The target is an IPT/TIG domain-containing protein from Bacteroidota, possibly a single domain of it: MKKTLLLALAGIVFSCSKNDTPAPNPDPGVPGNPVTLRISSVSPEIGDPSATITITGTGFNLNAAANEVKAGNYTAAVKTASATTLVVTLPADMEGGLYDIIVKANNKVATSEDAFLCMRW

The starting binder is an antibody Fv: VH: QVQLVQSGSEVKKPGASVKVSCKASGYTFTDYAISWVRQAPGQGLEWMGWILPLKDATKYGNNLQGRVTVTTDTSTATAYMEVRSLTSDDTAVYYCARGQFPFEPTGFAVWGQGTLVTVSS VL: DVVMTQSPLSLPVTLGQPASISCRSSQSLLDSDGNSKLNWFQQRPGQSPRRLIYKASNRDSGVPDRFSGSGSGTTFTLKISRVEAEDVGIYYCMQDKNESPTFGQGTKVEIK

A model of the two together, with the target as the first chain:
């Protein structure tokens, strides 16, 4: 059995591993264990209001509308979804600051702390 | 009281590098971008680039990209601007300036006193 | 790049009389909040630039009320209602609508 590949990401890579992992293969666990909800990276890490960002991880819902994504208290619009990727658009009224990215999917919550810096001009 | 205090004048030969410092006080250093603007003798103002210390976000002007590096040292609240491969066309007064609001890189509400850099053969 | 064009480039003035400087941008400077991202700076001889006006018409703290800015979109004016001797210097407009600000060429104000 191969160990989970951990990514290297060209140019974007660099929420590169802090030993966070995943995987096309869900983590096994207790019987009936669902895939773990996890955020492994957010790209880009710096942008402005209305930015489109990509959230990479595991355990996302395949239905875009079934994922709730926030930057701090701001709700992002989920444009596309897969089990490992969410593409979202941040709201136009977002203030400048450093934000956690929070995903709620399948009654679970994952947080990537200080994941996105919003700048205004 | 917000202040930006720059290092003293410099005389350089063509091909050398110069690094100008800008010591900031009176505000939260990490939250405000510092811009660098230069003025050749008898000429107008030219924006060179900005840096936001939080996450080291940067943007450079088109004419100087590749020869200019802006950096910060948050422990001393100091911004730096380096120009490499100097020519006589780089003779100018170099200013640092800070924007009016956090996370907004421009506006230039506060200026340093300027640093004369002379490049002569 | 947004090109900023000032006129006149040289402005001899009489003490106590009004003066007016124009600035035009090659693109609209309106942001999504309806503000025009246009600034005016004064540079007295031998000194650093000093901001006078931001967002086209807002005076900075400590700027005398004889200075006023007006305009929107692409066309802007700085006015001095009664020129004083200390107003000698070079005046620049600057756009900061995007992350790469650009300056006008400057207008040299001098007493005739």
């Amino acid at each position: 059995m191969k160990k989970t590949l951990l990514l290297a990401l060209a140019g974007i890579v660099f929420s590169c591993s802090k030993n966070d992992t995943p995987a096309p293969n869900p983590d096994p666990g207790v019987p009936g264990n669902p895939v773990t909800l996890r955020i492994s990276s957010v790209s880009p890490e710096i942008g402005d209001p209305s930015a489109t960002i990509t959230i990479t991880g595991t355990g996302f819902n395949l239905n875009a509308a079934a994922n709730e994504v926030k930057a701090g208290n701001y709700t992002a619009a989920v444009k596309t979804a897969s089990a490992t990727t969410l593409v979202v658009t941040l709201p136009a009224d977002m203030e400048g600051g450093l934000y956690d990215i929070i995903v709620k999917a399948n009654n679970k919550v994952a947080t990537s702390e200080d994941a996105f810096l919003c700048m205004r001009w | 009281q917000v202040q930006l205090v720059q290092s003293g004048s410099e005389v350089k030969k063509p091909g050398a590098s110069v690094k100008v410092s800008c010591k900031a006080s009176g505000y939260t250093f990490t939250d405000y971008a510092i811009s660098w603007v230069r003025q050749a003798p008898g000429q107008g103002l030219e924006w060179m680039g900005w840096i936001l210390p939080l996450k080291d976000a940067t943007k450079y002007g088109n004419n100087l990209q590749g020869r200019v590096t802006v950096t910060t040292d948050t422990s001393t609240a100091t911004a730096y601007m380096e120009v490499r491969s100097l020519t006589s066309d780089d003779t100018a007064v170099y200013y640092c300036a800070r924007g009016q609001f956090p996370f907004e890189p421009t506006g230039f509400a506060v200026w340093g006193q300027g640093t004369l850099v002379t490049v002569s053969s | 790049d947004v090109v900023m064009t000032q006129s006149p480039l040289s402005l001899p003035v009489t003490l106590g009389q009004p003066a007016s400087i124009s600035c035009r941008s090659s693109q609209s400077l309106l942001d999504s909040d309806g503000n025009s991202k246009l600034n005016w700076f004064q540079q007295r001889p031998g000194q650093s630039p000093r901001r006078l006006i931001y967002k086209a018409s807002n005076r900075d703290s400590g700027v005398p009320d004889r200075f006023s800015g007006s305009g929107s979109g692409t066309t802007f004016t700085l006015k001095i209602s009664r020129v004083e001797a200390e107003d000698v210097g070079i005046y620049y407009c600057m756009q900061d609508k995007n992350e790469s600000p650009t300056f006008g060429q400057g207008t040299k104000v001098e007493i005739k």

Binder residues carry the prefix H: (heavy chain) or L: (light chain), target residues have none, and numbering is sequential along each chain. Every structure and binding outcome described here is computed rather than measured.

The site is a largely hydrophobic patch formed by strand residues G97, L98 and L117 and loop residues G96, M119, R120 and W121. In CDR-H3, H:F103 lies against G96, G97 and L117 and forms a main-chain hydrogen bond with R120, while H:P105 contacts M119 and W121. In CDR-H2, H:W50, H:L52 and H:L54 together cover M119, L117 and L98. Salt bridges join H:K55 to E45 and L:D33 to R120.

## Trial 1: H:F101E and L:K97R

H:F101 has no stable target contact, and L:K97, in CDR-L3, only grazes W121. Changing them to glutamate and arginine is predicted to improve binding, and both substitutions are carried forward. Neither new residue gains a contact, but H:F103 now reaches M119. The benefit may be indirect, and it cannot be assigned to either substitution.

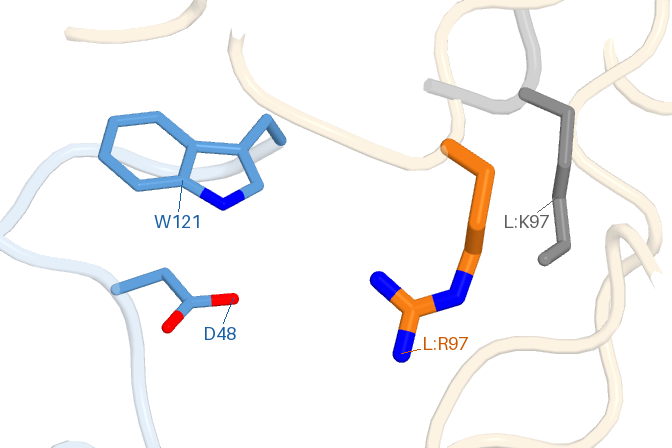
L:K97R is shown near D48 and W121, with the old side chain gray, the new one orange and target residues blue. The close-ups each come from a single predicted structure, whose polar contacts are dashed; a bond that most other predictions lack is treated as absent in the text.

## Trial 2: H:A33E and H:F103Y

H:A33, in CDR-H1, makes no lasting contact, whereas H:F103 spans G96, G97, L117 and M119. The variant is predicted to bind far more weakly and is dropped. No reliable pose emerges, so contacts cannot explain the loss.

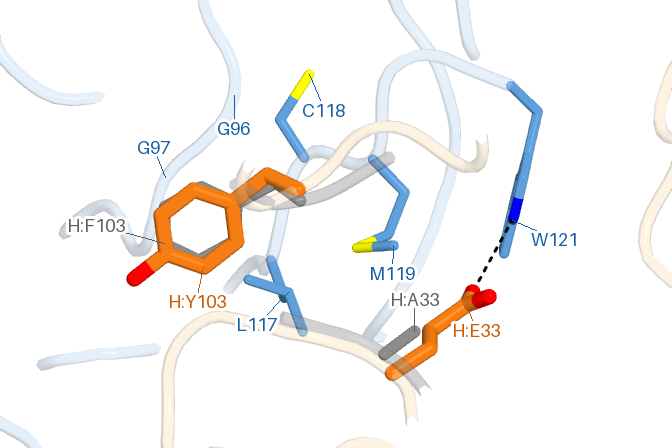
H:F103Y and H:A33E are shown with G96, G97, L117, M119 and W121.

## Trial 3: L:E99Q

L:E99 rests against W121, and glutamine keeps its shape while removing its charge. The substitution is predicted to impair binding, so glutamate stays. L:Q99 still meets W121, as H:W50 now does, but H:F103 loses M119. The charge may help set how the antibody sits on the patch.

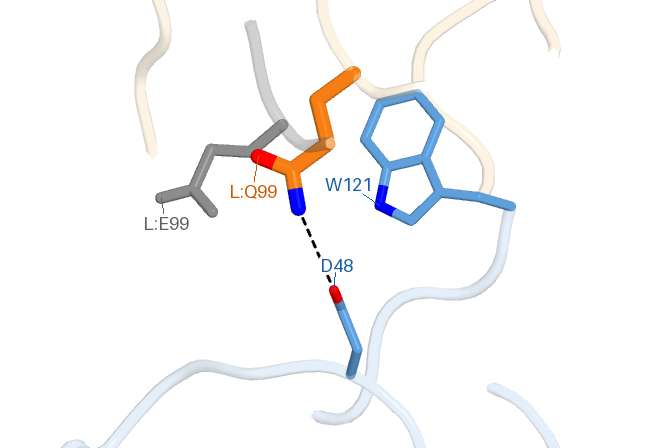
L:E99Q is shown with D48 and W121.

## Trial 4: H:F103L and L:E99R

Leucine replaces the aromatic ring over G96 and G97, and arginine reverses the charge beside W121. The pair is predicted to impair binding severely and is discarded. The complex cannot be modelled with confidence, and either change could be responsible.

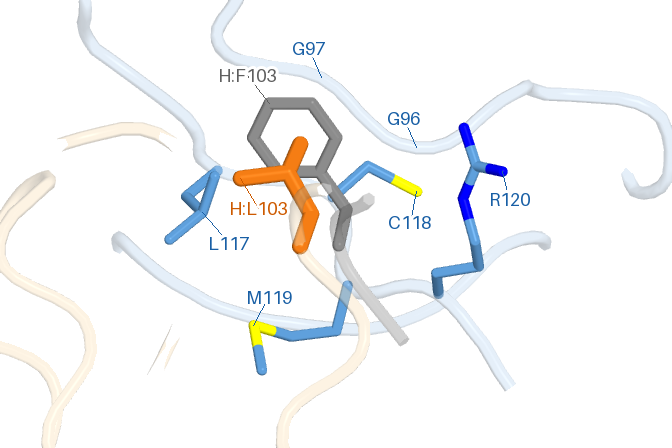
H:F103L is shown with G96, G97, L117, M119 and R120.

## Trial 5: H:A33E and L:E99Q

This trial enlarges the noncontacting H:A33 and again neutralizes L:E99 beside W121. The variant is predicted to bind more weakly than the best design so far. H:E33 lies against M119 and hydrogen bonds to W121, while H:W50 trades M119 for W121 and L:Q99 stays on W121. The added contacts apparently do not repay the cost of the two changes.

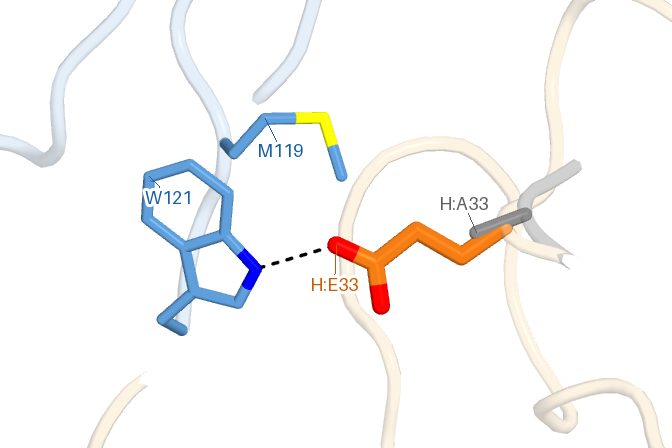
H:A33E is shown with M119 and W121, with the old binder laid onto the new pose.

## Trial 6: H:E104W and L:E99Y

Large aromatics replace two glutamates: H:E104, which now only brushes R120, and L:E99, which contacts W121. Predicted binding is much weaker, and both glutamates stay. There is no dependable pose to inspect, though added bulk and lost negative charge are both plausible causes.

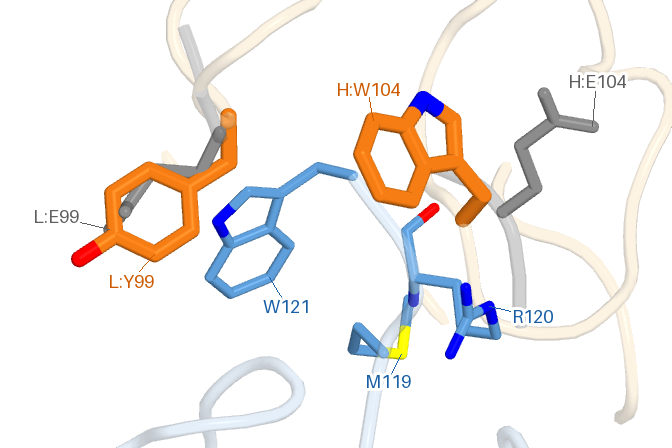
L:E99Y and H:E104W are laid onto the earlier design's pose beside M119, R120 and W121.

## Trial 7: H:F103Y

Tyrosine adds a hydroxyl to the ring covering G96, G97, L117 and M119. On its own, this substitution is predicted to impair binding and is not kept. H:Y103 preserves the hydrogen bond to R120 and most of the packing but loses M119, while H:W50 gains W121. In this background, the hydroxyl may shift the ring.

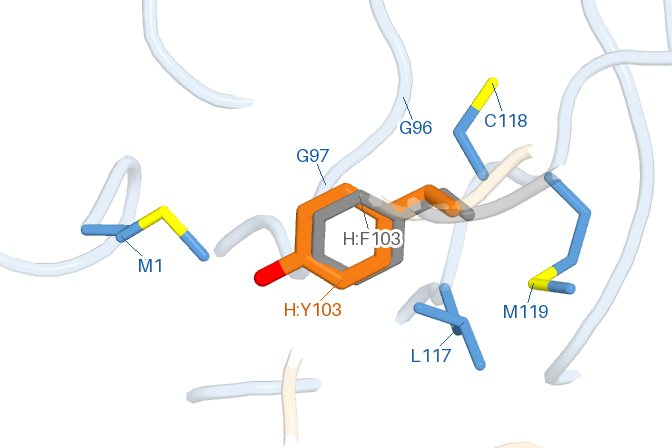
H:F103Y is shown with G96, G97, L117, C118 and M119.

## Trial 8: L:R97N

L:R97, in glancing contact with W121, becomes a shorter, neutral asparagine. The variant is predicted to bind more weakly, so arginine stays. L:N97 still grazes W121, but H:K55 loses its packing against L98 and H:F103 loses M119. This suggests that the position influences the fit of neighbouring loops.

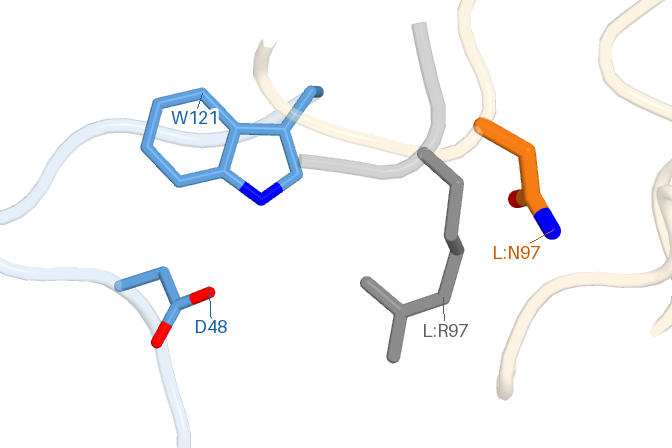
L:R97N is shown with D48 and W121.

## Trial 9: H:A33E

Glutamate replaces the noncontacting H:A33, this time alone. It is predicted to impair binding greatly and is rejected. H:E33 only skims M119 and W121, and H:W50 again leaves M119 for W121. A larger, charged side chain probably disturbs this hydrophobic corner. The smaller loss alongside L:E99Q in trial 5 suggests that the two effects do not simply add.

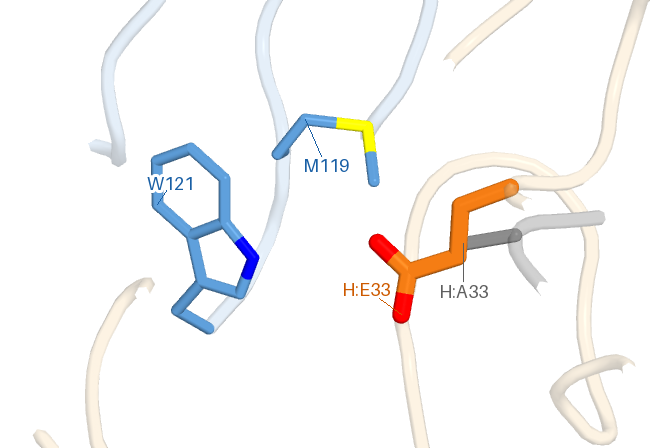
H:A33E is shown with M119 and W121.

## Trial 10: H:F103M and L:S32N

Flexible methionine replaces the ring over G96 and G97, and asparagine replaces a CDR-L1 serine that scarcely reaches A92. The variant is predicted to bind far more weakly and is set aside. It has no trustworthy pose. As in trial 4, losing the aromatic ring is a likely cause, but a second substitution clouds the comparison.

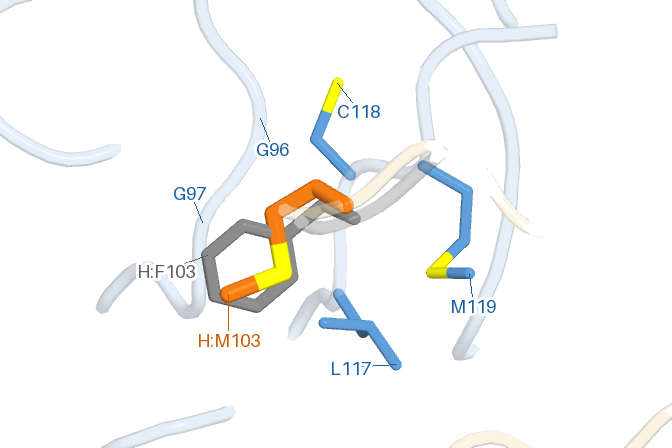
H:F103M is laid onto the earlier design's pose beside G96, G97, L117 and M119.

## Trial 11: H:K55N and H:F103Y

In the best design so far, H:K55 lies against L98 without its original salt bridge, and H:F103 covers G96, G97, L117 and M119. Substituting both is predicted to improve binding, and the pair is carried forward. H:N55 only brushes L98 and L117, H:Y103 keeps all the phenylalanine's contacts, and L:R97 gains a salt bridge with D48. Since tyrosine alone is unfavorable, H:K55N appears to make the difference, perhaps by letting the antibody settle into a better position.

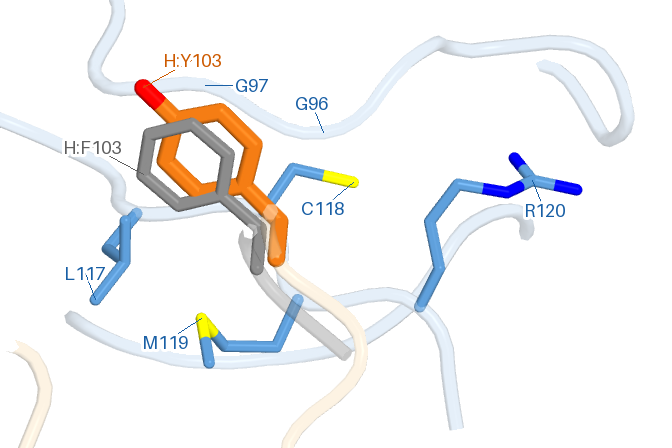
H:F103Y is shown with G96, G97, L117, M119 and R120.

## Trial 12: H:E104Q and L:N98H

Both old residues are peripheral, with H:E104 just reaching R120 and L:N98 just reaching W121. Their replacement is predicted to impair binding sharply, and neither substitution is kept. H:Q104 grazes M119 and R120, L:H98 has no stable contact, and the salt bridge from L:R97 to D48 disappears. Weaker electrostatic attraction, including to R120, may contribute.

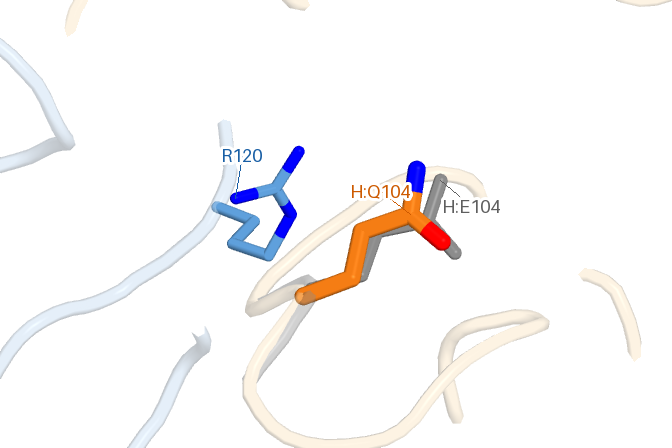
H:E104Q is shown with R120, with the old binder laid onto the new pose.

## Trial 13: H:N55E and L:R97K

Glutamate replaces H:N55 at the edge of L98 and L117, and lysine replaces the arginine paired with D48. This variant is predicted to bind much more weakly and is dropped. Its pose is too uncertain to interpret. A negative charge near the leucines and D114 may be unfavorable, or lysine may pair less well with D48.

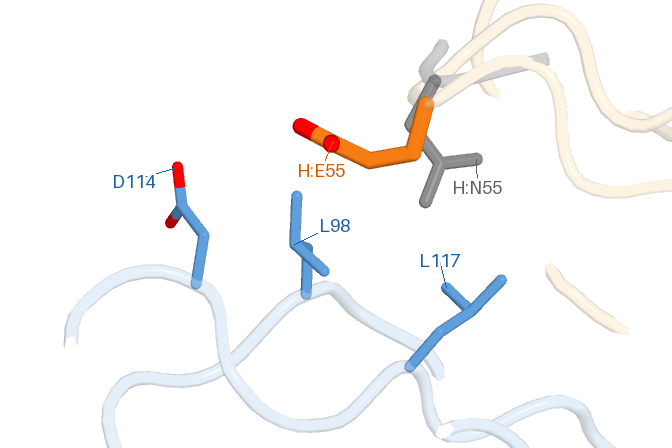
H:N55E is laid onto the earlier design's pose beside L98, D114 and L117.

## Trial 14: H:L52M

H:L52, which sits against L117 and M119, becomes methionine. The variant is predicted to bind more tightly, and the substitution is kept. H:M52 retains both contacts, H:N55 settles onto L98 and H:A57 reaches I46, although L:R97 loses its salt bridge. The unbranched side chain may let CDR-H2 fit more closely.

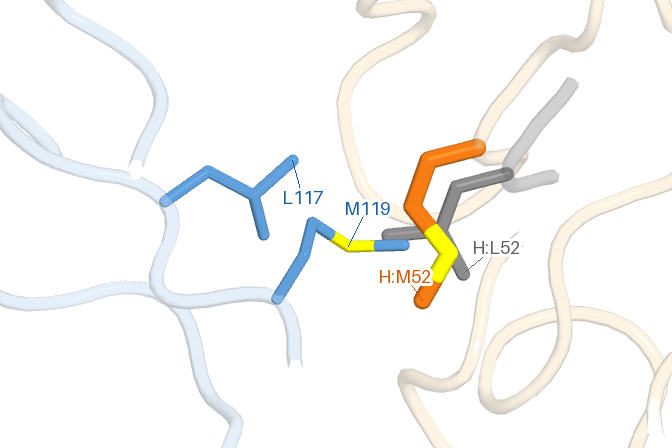
H:L52M is shown with L117 and M119.

## The final design

The best design overall comes from trial 14 and carries H:L52M, H:K55N, H:F101E, H:F103Y and L:K97R: VH: QVQLVQSGSEVKKPGASVKVSCKASGYTFTDYAISWVRQAPGQGLEWMGWIMPLNDATKYGNNLQGRVTVTTDTSTATAYMEVRSLTSDDTAVYYCARGQEPYEPTGFAVWGQGTLVTVSS VL: DVVMTQSPLSLPVTLGQPASISCRSSQSLLDSDGNSKLNWFQQRPGQSPRRLIYKASNRDSGVPDRFSGSGSGTTFTLKISRVEAEDVGIYYCMQDRNESPTFGQGTKVEIK

It is predicted to bind far more tightly than the starting antibody, and its interface is modelled with confidence.

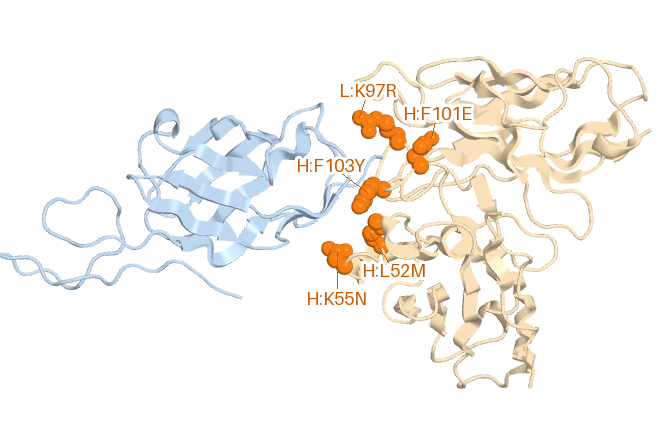
The final complex is shown with the target pale blue, the binder pale orange and side chains that differ from the start as orange spheres.

## What this target wants

The predictions favor close hydrophobic packing around L98, L117, M119 and W121. At its centre is an aromatic ring at H:103, lying over G96 and G97 with its backbone hydrogen bonded to R120. Phenylalanine serves here, while tyrosine is favored only alongside H:N55 among the variants tried. H:W50, H:L54, H:A57 and H:P105 extend the packing, with methionine preferred to leucine at H:52.

Around this core, the predictions favor small alanine at H:33, neutral asparagine at H:55, arginine at L:97 and glutamate at L:99. The salt bridge to D48 appears dispensable. They argue against glutamate at H:33 and, less certainly because the evidence comes from paired substitutions, against a nonaromatic residue at H:103, an acid at H:55 or the loss of H:E104.